# Minibinder design against Flavobacteriia shikimate kinase

Target, shikimate kinase from Flavobacteriia: MVEQNVILIGFMGVGKTSLGKKLARKLELDFVDTDEIIEQREGKTISVIFEQQGEGYFRNLELNLIDELLKEKGKSESKVISVGGGLPIYNGLSDKLNALGVTIYLQRPAKELFNRLVNAKEQRPLVKKLKEDELLSYIENTLEIREPVYKQAHFVLDRTQQEVNTILKILEEA

Starting binder: DKELKKTAYKTLEDRGFNEHETKVIYRLFIEKLEALGKKSFTKKEEAKILKLAMLQFVVYEYGRNN

In silico complex, binder last:
């Protein structure tokens, strides 16, 4: 199991990148982020992709990337992979992620995800353009729809378990 | 259509979204309408779906940096 890819799944802003980088360092594996790979390959940011080509095009880029990684499984070194928050939801990709490696859902309550968003508004908060009660409701509704899919991951970790050493122990026992 | 775009852009500009943000949100808005497959929408339906596009954009932009 330690020889497999480790895949971090979670809602946008849950901290997948920070935790993933720490985990990759401890495991001596490369860290990759699917959104970053797509941006590098497309030569533009994801919001520009949305503007010029649309969300459906972006979701297809996600599908193609996961299919590529599946073909390379066992042929290259394992990685810690952070996937975009929406990636598991579309194109049946939750099952493909479970085939790609050990999947870990980083679970947080909607209220906590909301609080992280509003507290991160120091530079240029887009939050000011919205009503906070509508934003909380959006996060609640989106998480309600997405969480049954996220919970198909091999492991579901609450906030107290989202720590590098805890994950290392889980991976040793898998 | 041209009236739908004009109304949506005005709403987004009134909320303070810049030109790029407005284009992204409008693209998401149109795609949400198309996915529903209806021939026409009431103004209440259009306003609701535009709001979902705004919320999706804001949550996505936050998640990109965190």
């Amino acid at each position: 199991m330690v020889e497999q890819n480790v895949i971090l799944i979670g809602f946008m802003g849950v901290g997948k990148t920070s935790l993933g980088k720490k985990l990759a360092r401890k495991l001596e594996l490369d860290f990759v982020d699917t959104d970053e790979i797509i941006e590098q390959r497309e030569g533009k940011t994801i919001s520009v992709i949305f503007e010029q080509q649309g969300e459906g095009y972006f979701r297809n880029l996600e599908l193609n990337l996961i299919d590529e990684l599946l073909k390379e499984k066992g042929k290259s070194e394992s990685k810690v992979i952070s996937v975009g928050g929406g990636l598991p939801i579309y194109n049946g990709l939750s099952d493909k992620l479970n085939a790609l490696g050990v999947t870990i859902y980083l679970q947080r309550p909607a209220k906590e995800l909301f609080n992280r968003l509003v507290n991160a508004k120091e530079q240029r908060p887009l939050v000011k353009k919205l009503k906070e009660d509508e934003l909380l409701s959006y996060i609640e509704n989106t998480l309600e729809i997405r969480e049954p899919v996220y919970k198909q991951a091999h492991f579901v970790l609450d906030r107290t378990q989202q720590e590098v050493n805890t994950i290392l122990k889980i991976l040793e026992e898998a | 259509d041209k009236e739908l775009k004009k109304t949506a852009y005005k709403t987004l500009e009134d909320r303070g979204f810049n030109e790029h943000e407005t284009k992204v949100i409008y693209r998401l808005f149109i795609e949400k309408l198309e996915a529903l497959g209806k021939k026409s929408f009431t103004k209440k339906e259009e306003a609701k779906i535009l709001k979902l596009a705004m919320l999706q954009f804001v949550v996505y932009e936050y998640g990109r940096n965190n």

All structures and binding effects described here were computed, and none were measured.

## Helices 2 and 3

Round 1 set R27->Y and L55->S against the starting design, and predicted binding was worse. R27 had hydrogen bonded to the backbone of target E51, Q52 and Q53, whereas tyrosine only rested against target G54. L55 had nestled among target L130, L135 and Y138, and serine reached only Y138. Either loss could have been responsible. The starting design remained the parent, meaning the best design so far and the base for the next swaps.

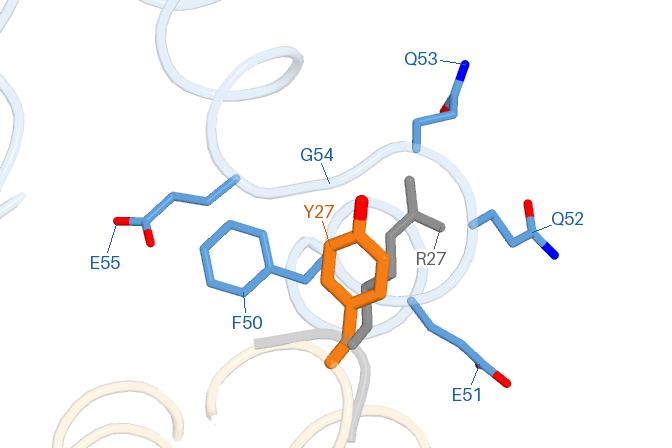
R27->Y beside target F50 through E55, with the old side chain in gray, the new one in orange and target residues in blue. These views use one predicted model apiece and draw its polar contacts as dashes; the discussion ignores those that don't recur across predictions.

Round 2 evaluated L28->F and V59->Y, and the result was a looser predicted binder than the parent. F28 settled against target F50. Y59 kept valine's contacts with target F11, M12 and Y138, reached L117 and I139, and hydrogen bonded to the M12 backbone. Binder V24 and Y62 lost touch with target S47 and G13, respectively, so the larger rings may have disturbed the fit elsewhere.

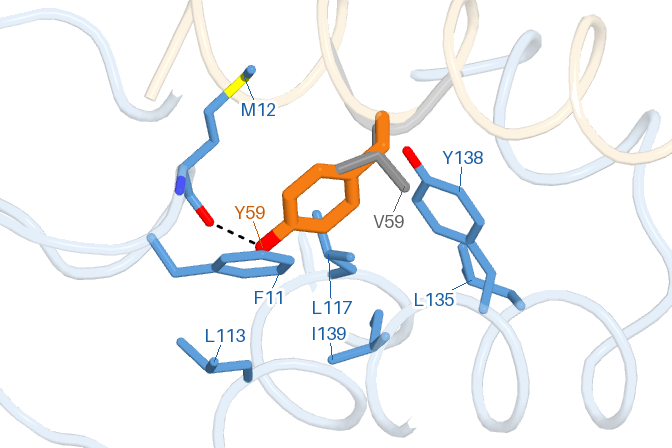
V59->Y among target F11, M12, L117, Y138 and I139.

In round 3, K23->R and R27->K yielded a binder expected to grip the target about as firmly as the parent. R23 added a salt bridge to target E51, while K27 lay against that glutamate without arginine's hydrogen bonds to the target backbone. The gain and loss may have cancelled, or both may have been small. Neither swap was kept.

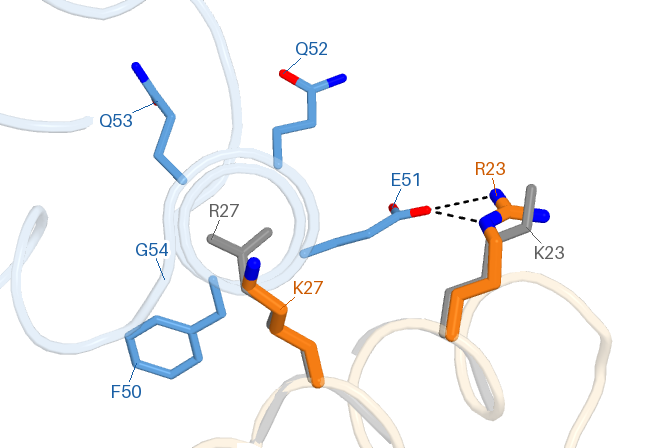
R27->K and K23->R near target F50 through G54.

Round 4 compared R27->M, Y60->F, E61->L and Y62->I with the parent, and the prediction was roughly equivalent. M27, F60 and L61 only grazed the target. I62 met target Q123 in place of G13, R116, L117 and A120, while binder L28 and M54 picked up target F50 and L130, respectively. The contacts did not readily explain why so much change cost so little, and the parent stayed.

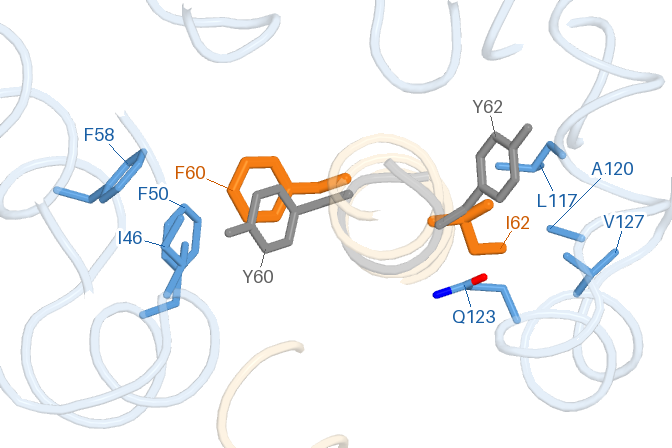
Y62->I and Y60->F with target I46, F50, L117, A120 and Q123.

Round 5 tested K51->L and Y62->A, and the result was a far tighter predicted binder than the parent. L51 still lay against target E134, whose salt bridge passed from binder K51 to binder R15. A62 touched only target Q123, and binder V59 now reached target L117, formerly a partner of the tyrosine. Removing the ring may have let helix 3 seat better, but neither swap was tried alone. This design became the parent.

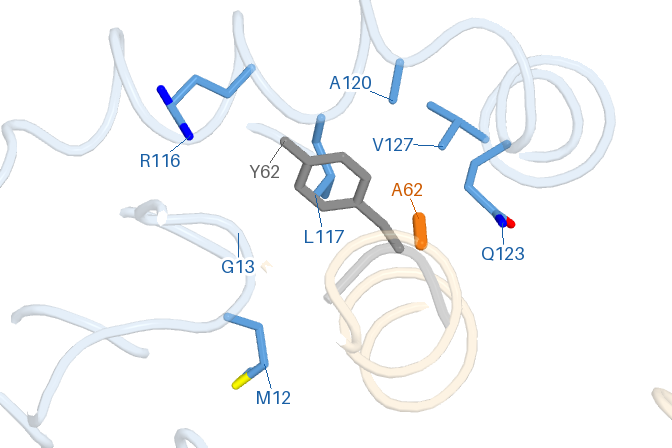
Y62->A near target G13, R116, L117, A120 and Q123.

## The polar contacts and the nonpolar face of helix 3

In round 6, R15->T and R27->K gave a binder modelled to hold the target about as firmly as the new parent. T15 leaned on target K129, giving up arginine's hydrogen bond to that backbone and its salt bridge to target E134. K27 touched target E51 and G54 without hydrogen bonding. Neither arginine seemed essential, though both stayed in the parent.

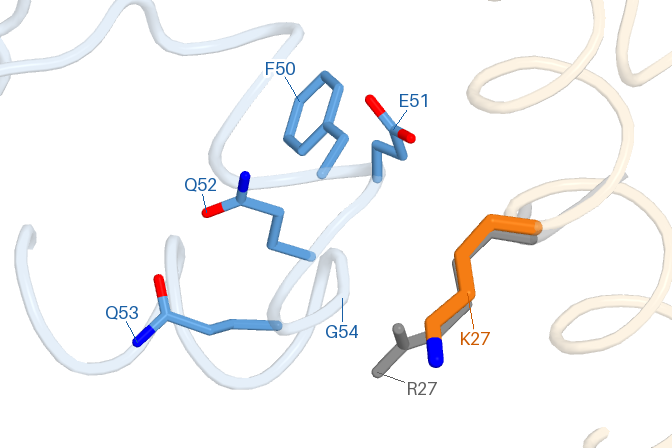
R27->K beside target E51, Q52, Q53 and G54.

Round 7 weighed K23->R, K48->E, F57->Y and G63->S against the parent, and predicted binding was much the same. R23 again paired with target E51, and position 48 had no lasting contact with either charge. Y57 drew back from target L126. S63 traded glycine's backbone hydrogen bond with target G13 for contact with M12. These exchanges may have balanced out, and none was carried forward.

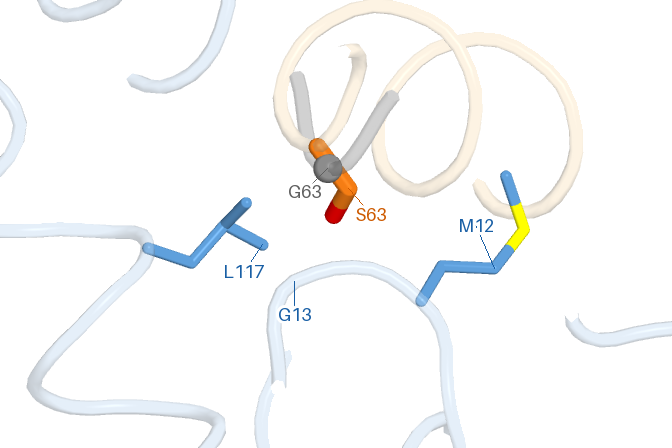
G63->S next to target M12, G13 and L117.

Round 8 evaluated L52->F, Q56->E, V58->N and Y60->N, and the result was a far looser predicted binder than the parent. F52 hardly met target Y138, and E56 replaced a hydrogen bond to target E55 with a nearby like charge. N58 lost target V127, N60 lost target I46 and F50, and binder R64 lost its salt bridge to target E39. Charge repulsion and polar amides on a greasy surface were both plausible causes.

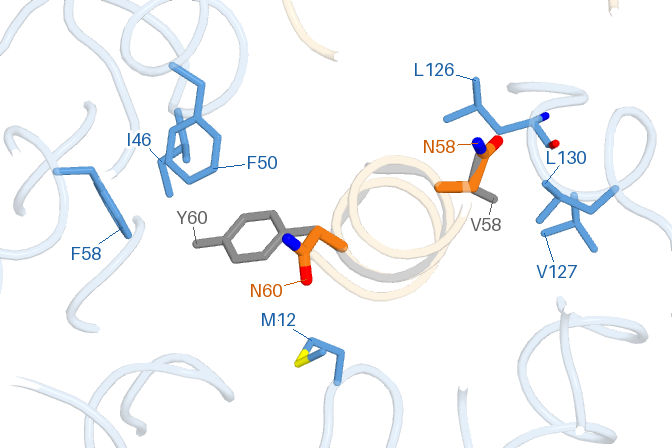
V58->N and Y60->N with target I46, F50, L126, V127 and L130.

In round 9, K23->R, L36->K, L55->S and A62->L produced a binder whose computed grip roughly matched the parent's. S55 again held only target Y138, but L62 spread across target L117, Q123, L126 and V127. R23 bridged to target E51, and position 36 stayed out of the interface. The added contacts may have offset the loss at binder position 55. The parent was unchanged.

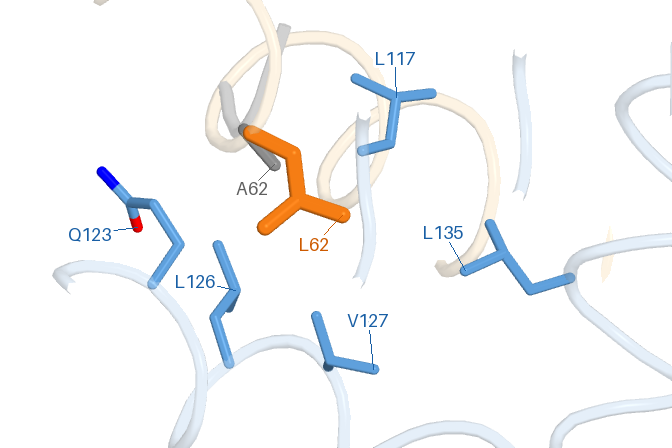
A62->L among target L117, Q123, L126 and V127.

Round 10 set G16->Y, F17->Y, R27->A and E61->Y against the parent, and predicted binding was far worse. Y16 made a backbone hydrogen bond to target K129, while Y17 kept K129 but lost target L126, which Y61 still touched. A27 gave up arginine's hydrogen bonds. Lysine and methionine had shed those without evident cost, so strain from replacing the flexible loop glycine was another possible cause.

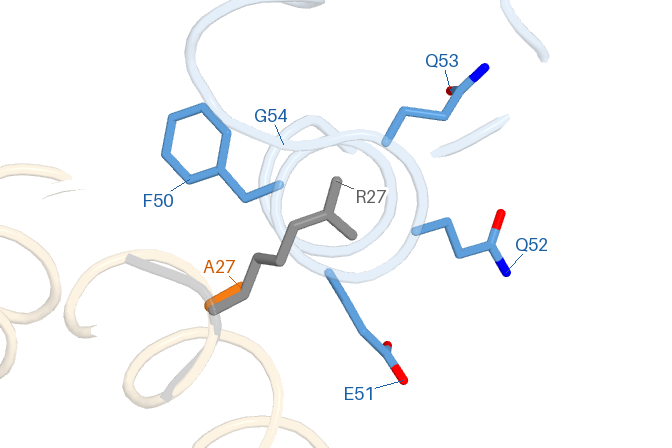
R27->A facing target F50 through G54.

## The charged contacts of R15, E31 and R64

Round 11 tested L12->I, R15->Y, V24->A and K39->E, and the resulting binder was predicted to be about as tight as the parent. Binder positions 12 and 39 made no stable contact before or after. Y15 exchanged arginine's polar bonds for packing against target L130, and A24 kept target E51 but lost S47 and F50. Both positions appeared tolerant, and the swaps were not kept.

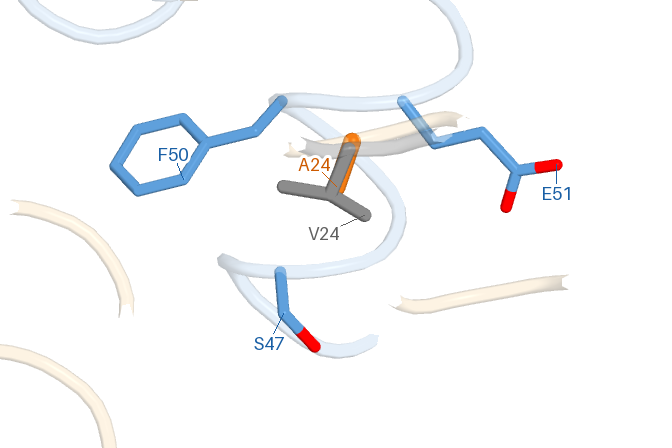
V24->A opposite target S47, F50 and E51.

In round 12, R15->I and E31->V yielded a binder expected to grip less firmly than the parent. I15 only brushed target K129. E31 had rested on target G54 and hydrogen bonded to the E55 backbone, despite the like charge there, and valine kept neither contact. Since R15 had been replaced before without clear harm, the swap at 31 was the likelier cause.

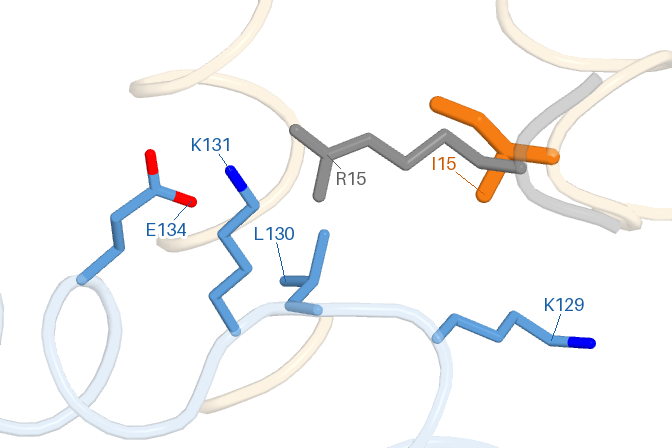
R15->I near target K129, L130, K131 and E134.

Round 13 compared R15->Y, L55->I, E61->I and R64->L with the parent, and the prediction was far worse. Y15 and L64 lost the salt bridges to target E134 and E39, respectively. I55 no longer reached target L135, and I61 moved from target L126 to S47 and F50. Y15 had been tolerated in round 11, which pointed toward the helix 3 swaps without singling one out.

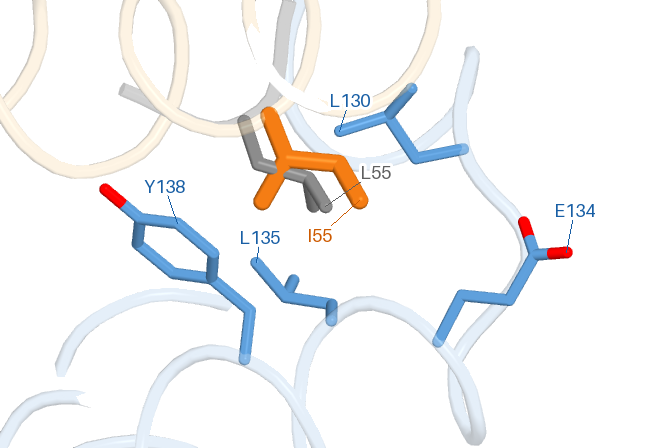
L55->I among target L130, E134, L135 and Y138.

Round 14 evaluated E31->Q and R64->G, and the result was a looser modelled binder than the parent. Q31 removed the like charge near target E55 but also lost the hydrogen bond to its backbone. G64 had no side chain to pair with target E39, and glycine may also have frayed the end of helix 3. The two effects could not be separated.

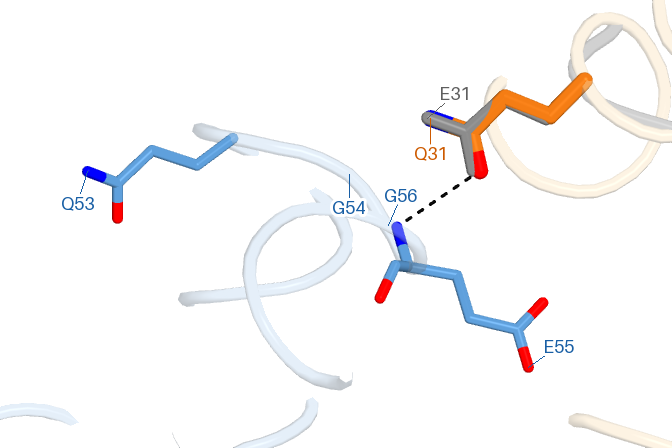
E31->Q beside target Q53, G54, E55 and G56.

## The target's F50 patch and the binder's C-terminal region

In round 15, K6->R, K23->R, R27->K and K39->P gave a binder predicted to hold on about as firmly as the parent. Binder positions 6 and 39 remained outside the interface. As in round 3, R23 gained a salt bridge to target E51 while K27 lost arginine's hydrogen bonds, again suggesting a neutral pair. The parent was retained.

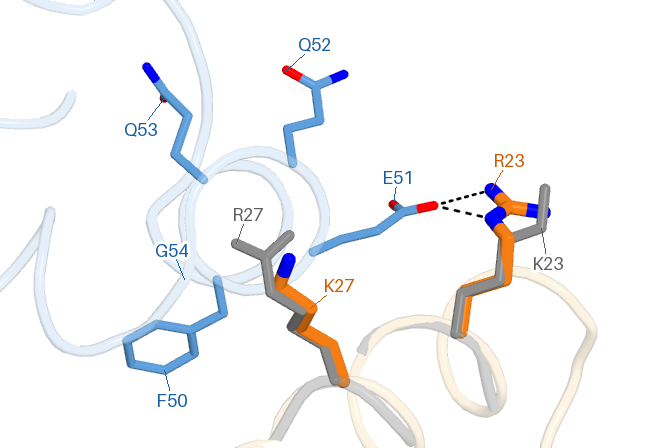
R27->K and K23->R alongside target F50, E51, Q53 and G54.

Round 16 weighed R27->Y and Y60->V against the parent, and computed binding was far worse. Y27 lay across target F50, E51 and G54 without hydrogen bonds. V60 kept target F50 and met M12 but lost I46. Binder H20 and V24 also let go of target S47 and F50, respectively, so the swaps may have shifted how helix 2 sat on this patch.

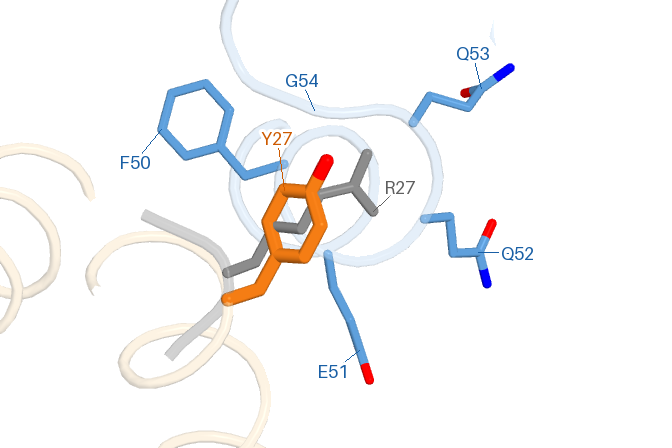
R27->Y with target F50, E51, Q53 and G54.

Round 17 tested K23->R, R27->K, M54->A and N66->L, and the result was a tighter predicted binder than the parent. N66 had touched target G15, whereas leucine tucked against target G13, R116, L117 and A120, the surface once covered by binder Y62. R23 bridged to target E51, K27 made only glancing contacts, and position 54 still just skimmed target L130. Because R23 with K27 had been neutral before, L66 was the likeliest source of the gain, though A54 could have contributed. All four swaps passed into the new parent.

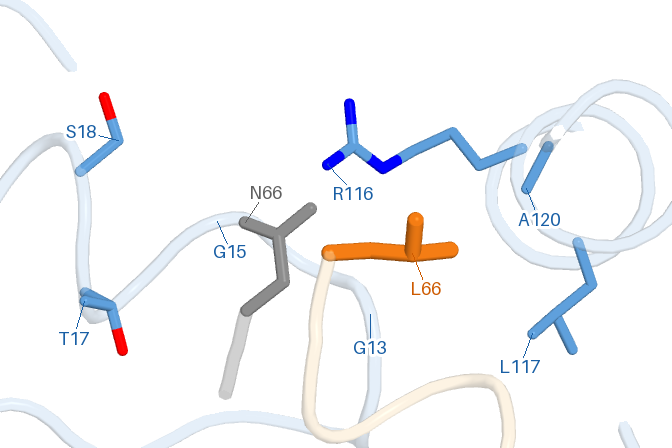
N66->L near target G13, G15, R116, L117 and A120.

In round 18, K27->Q, E31->I, L52->I and L55->I yielded a binder expected to grip far less firmly than that parent. Q27 touched target E51, and I52 touched target Y138. I31 lay against target G54 and E55 but lost the backbone hydrogen bond, and I55 again missed target L135. Those losses echoed earlier setbacks, and the beta-branched isoleucines may also have suited the helices poorly.

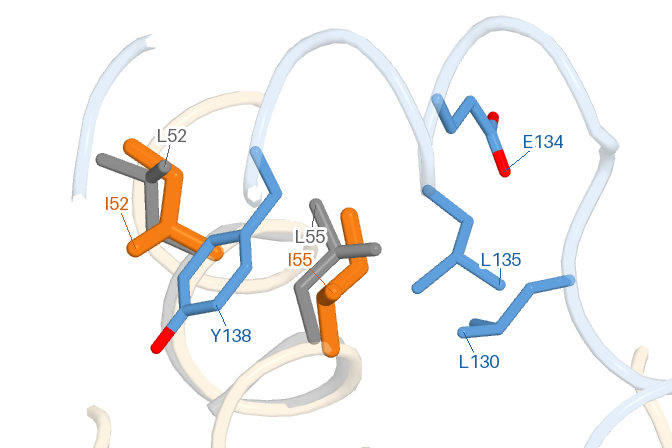
L55->I and L52->I with target L130, E134, L135 and Y138.

## The whole interface

The best design came from round 17 and was predicted to bind far better than the start. It carried K23->R, R27->K, K51->L, M54->A, Y62->A and N66->L.

Final binder: DKELKKTAYKTLEDRGFNEHETRVIYKLFIEKLEALGKKSFTKKEEAKILLLAALQFVVYEAGRNL

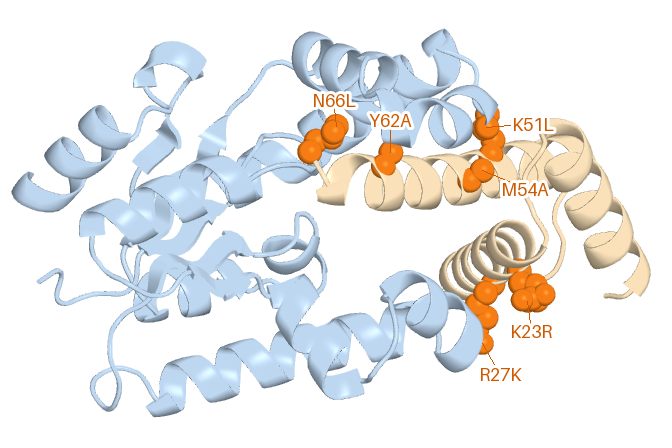
The final complex, with the target in pale blue, the binder in pale orange and side chains that differ from the start as orange spheres.

The predictions favored a largely nonpolar face on binder helix 3. L55 sat against target L130, L135 and Y138, V58 against target L126, V127 and L130, V59 against target F11, L117 and Y138, and Y60 against target M12, I46 and F50. The improved designs brought leucine at binder position 51 with alanine at 62, and then leucine at 66 beside target L117 and A120, although none of these was tested alone.

Around that face, the predictions favored keeping binder E31 on the target E55 backbone and binder R64 paired with target E39, since every round that replaced either fared worse. Binder H20 supplied hydrogen bonds to target S47 and E51 but was never varied. Binder positions 15, 23 and 27 were more forgiving.

Disfavored binders, always with several swaps at once, included those with isoleucine at 55, tyrosine at 27, asparagine at 58, a non-aromatic residue at 60, or an acid at 56 beside target E55. Added rings at binder positions 28 and 59 also lowered predicted binding despite reaching more of the target, so fit appeared to matter more than extra contact.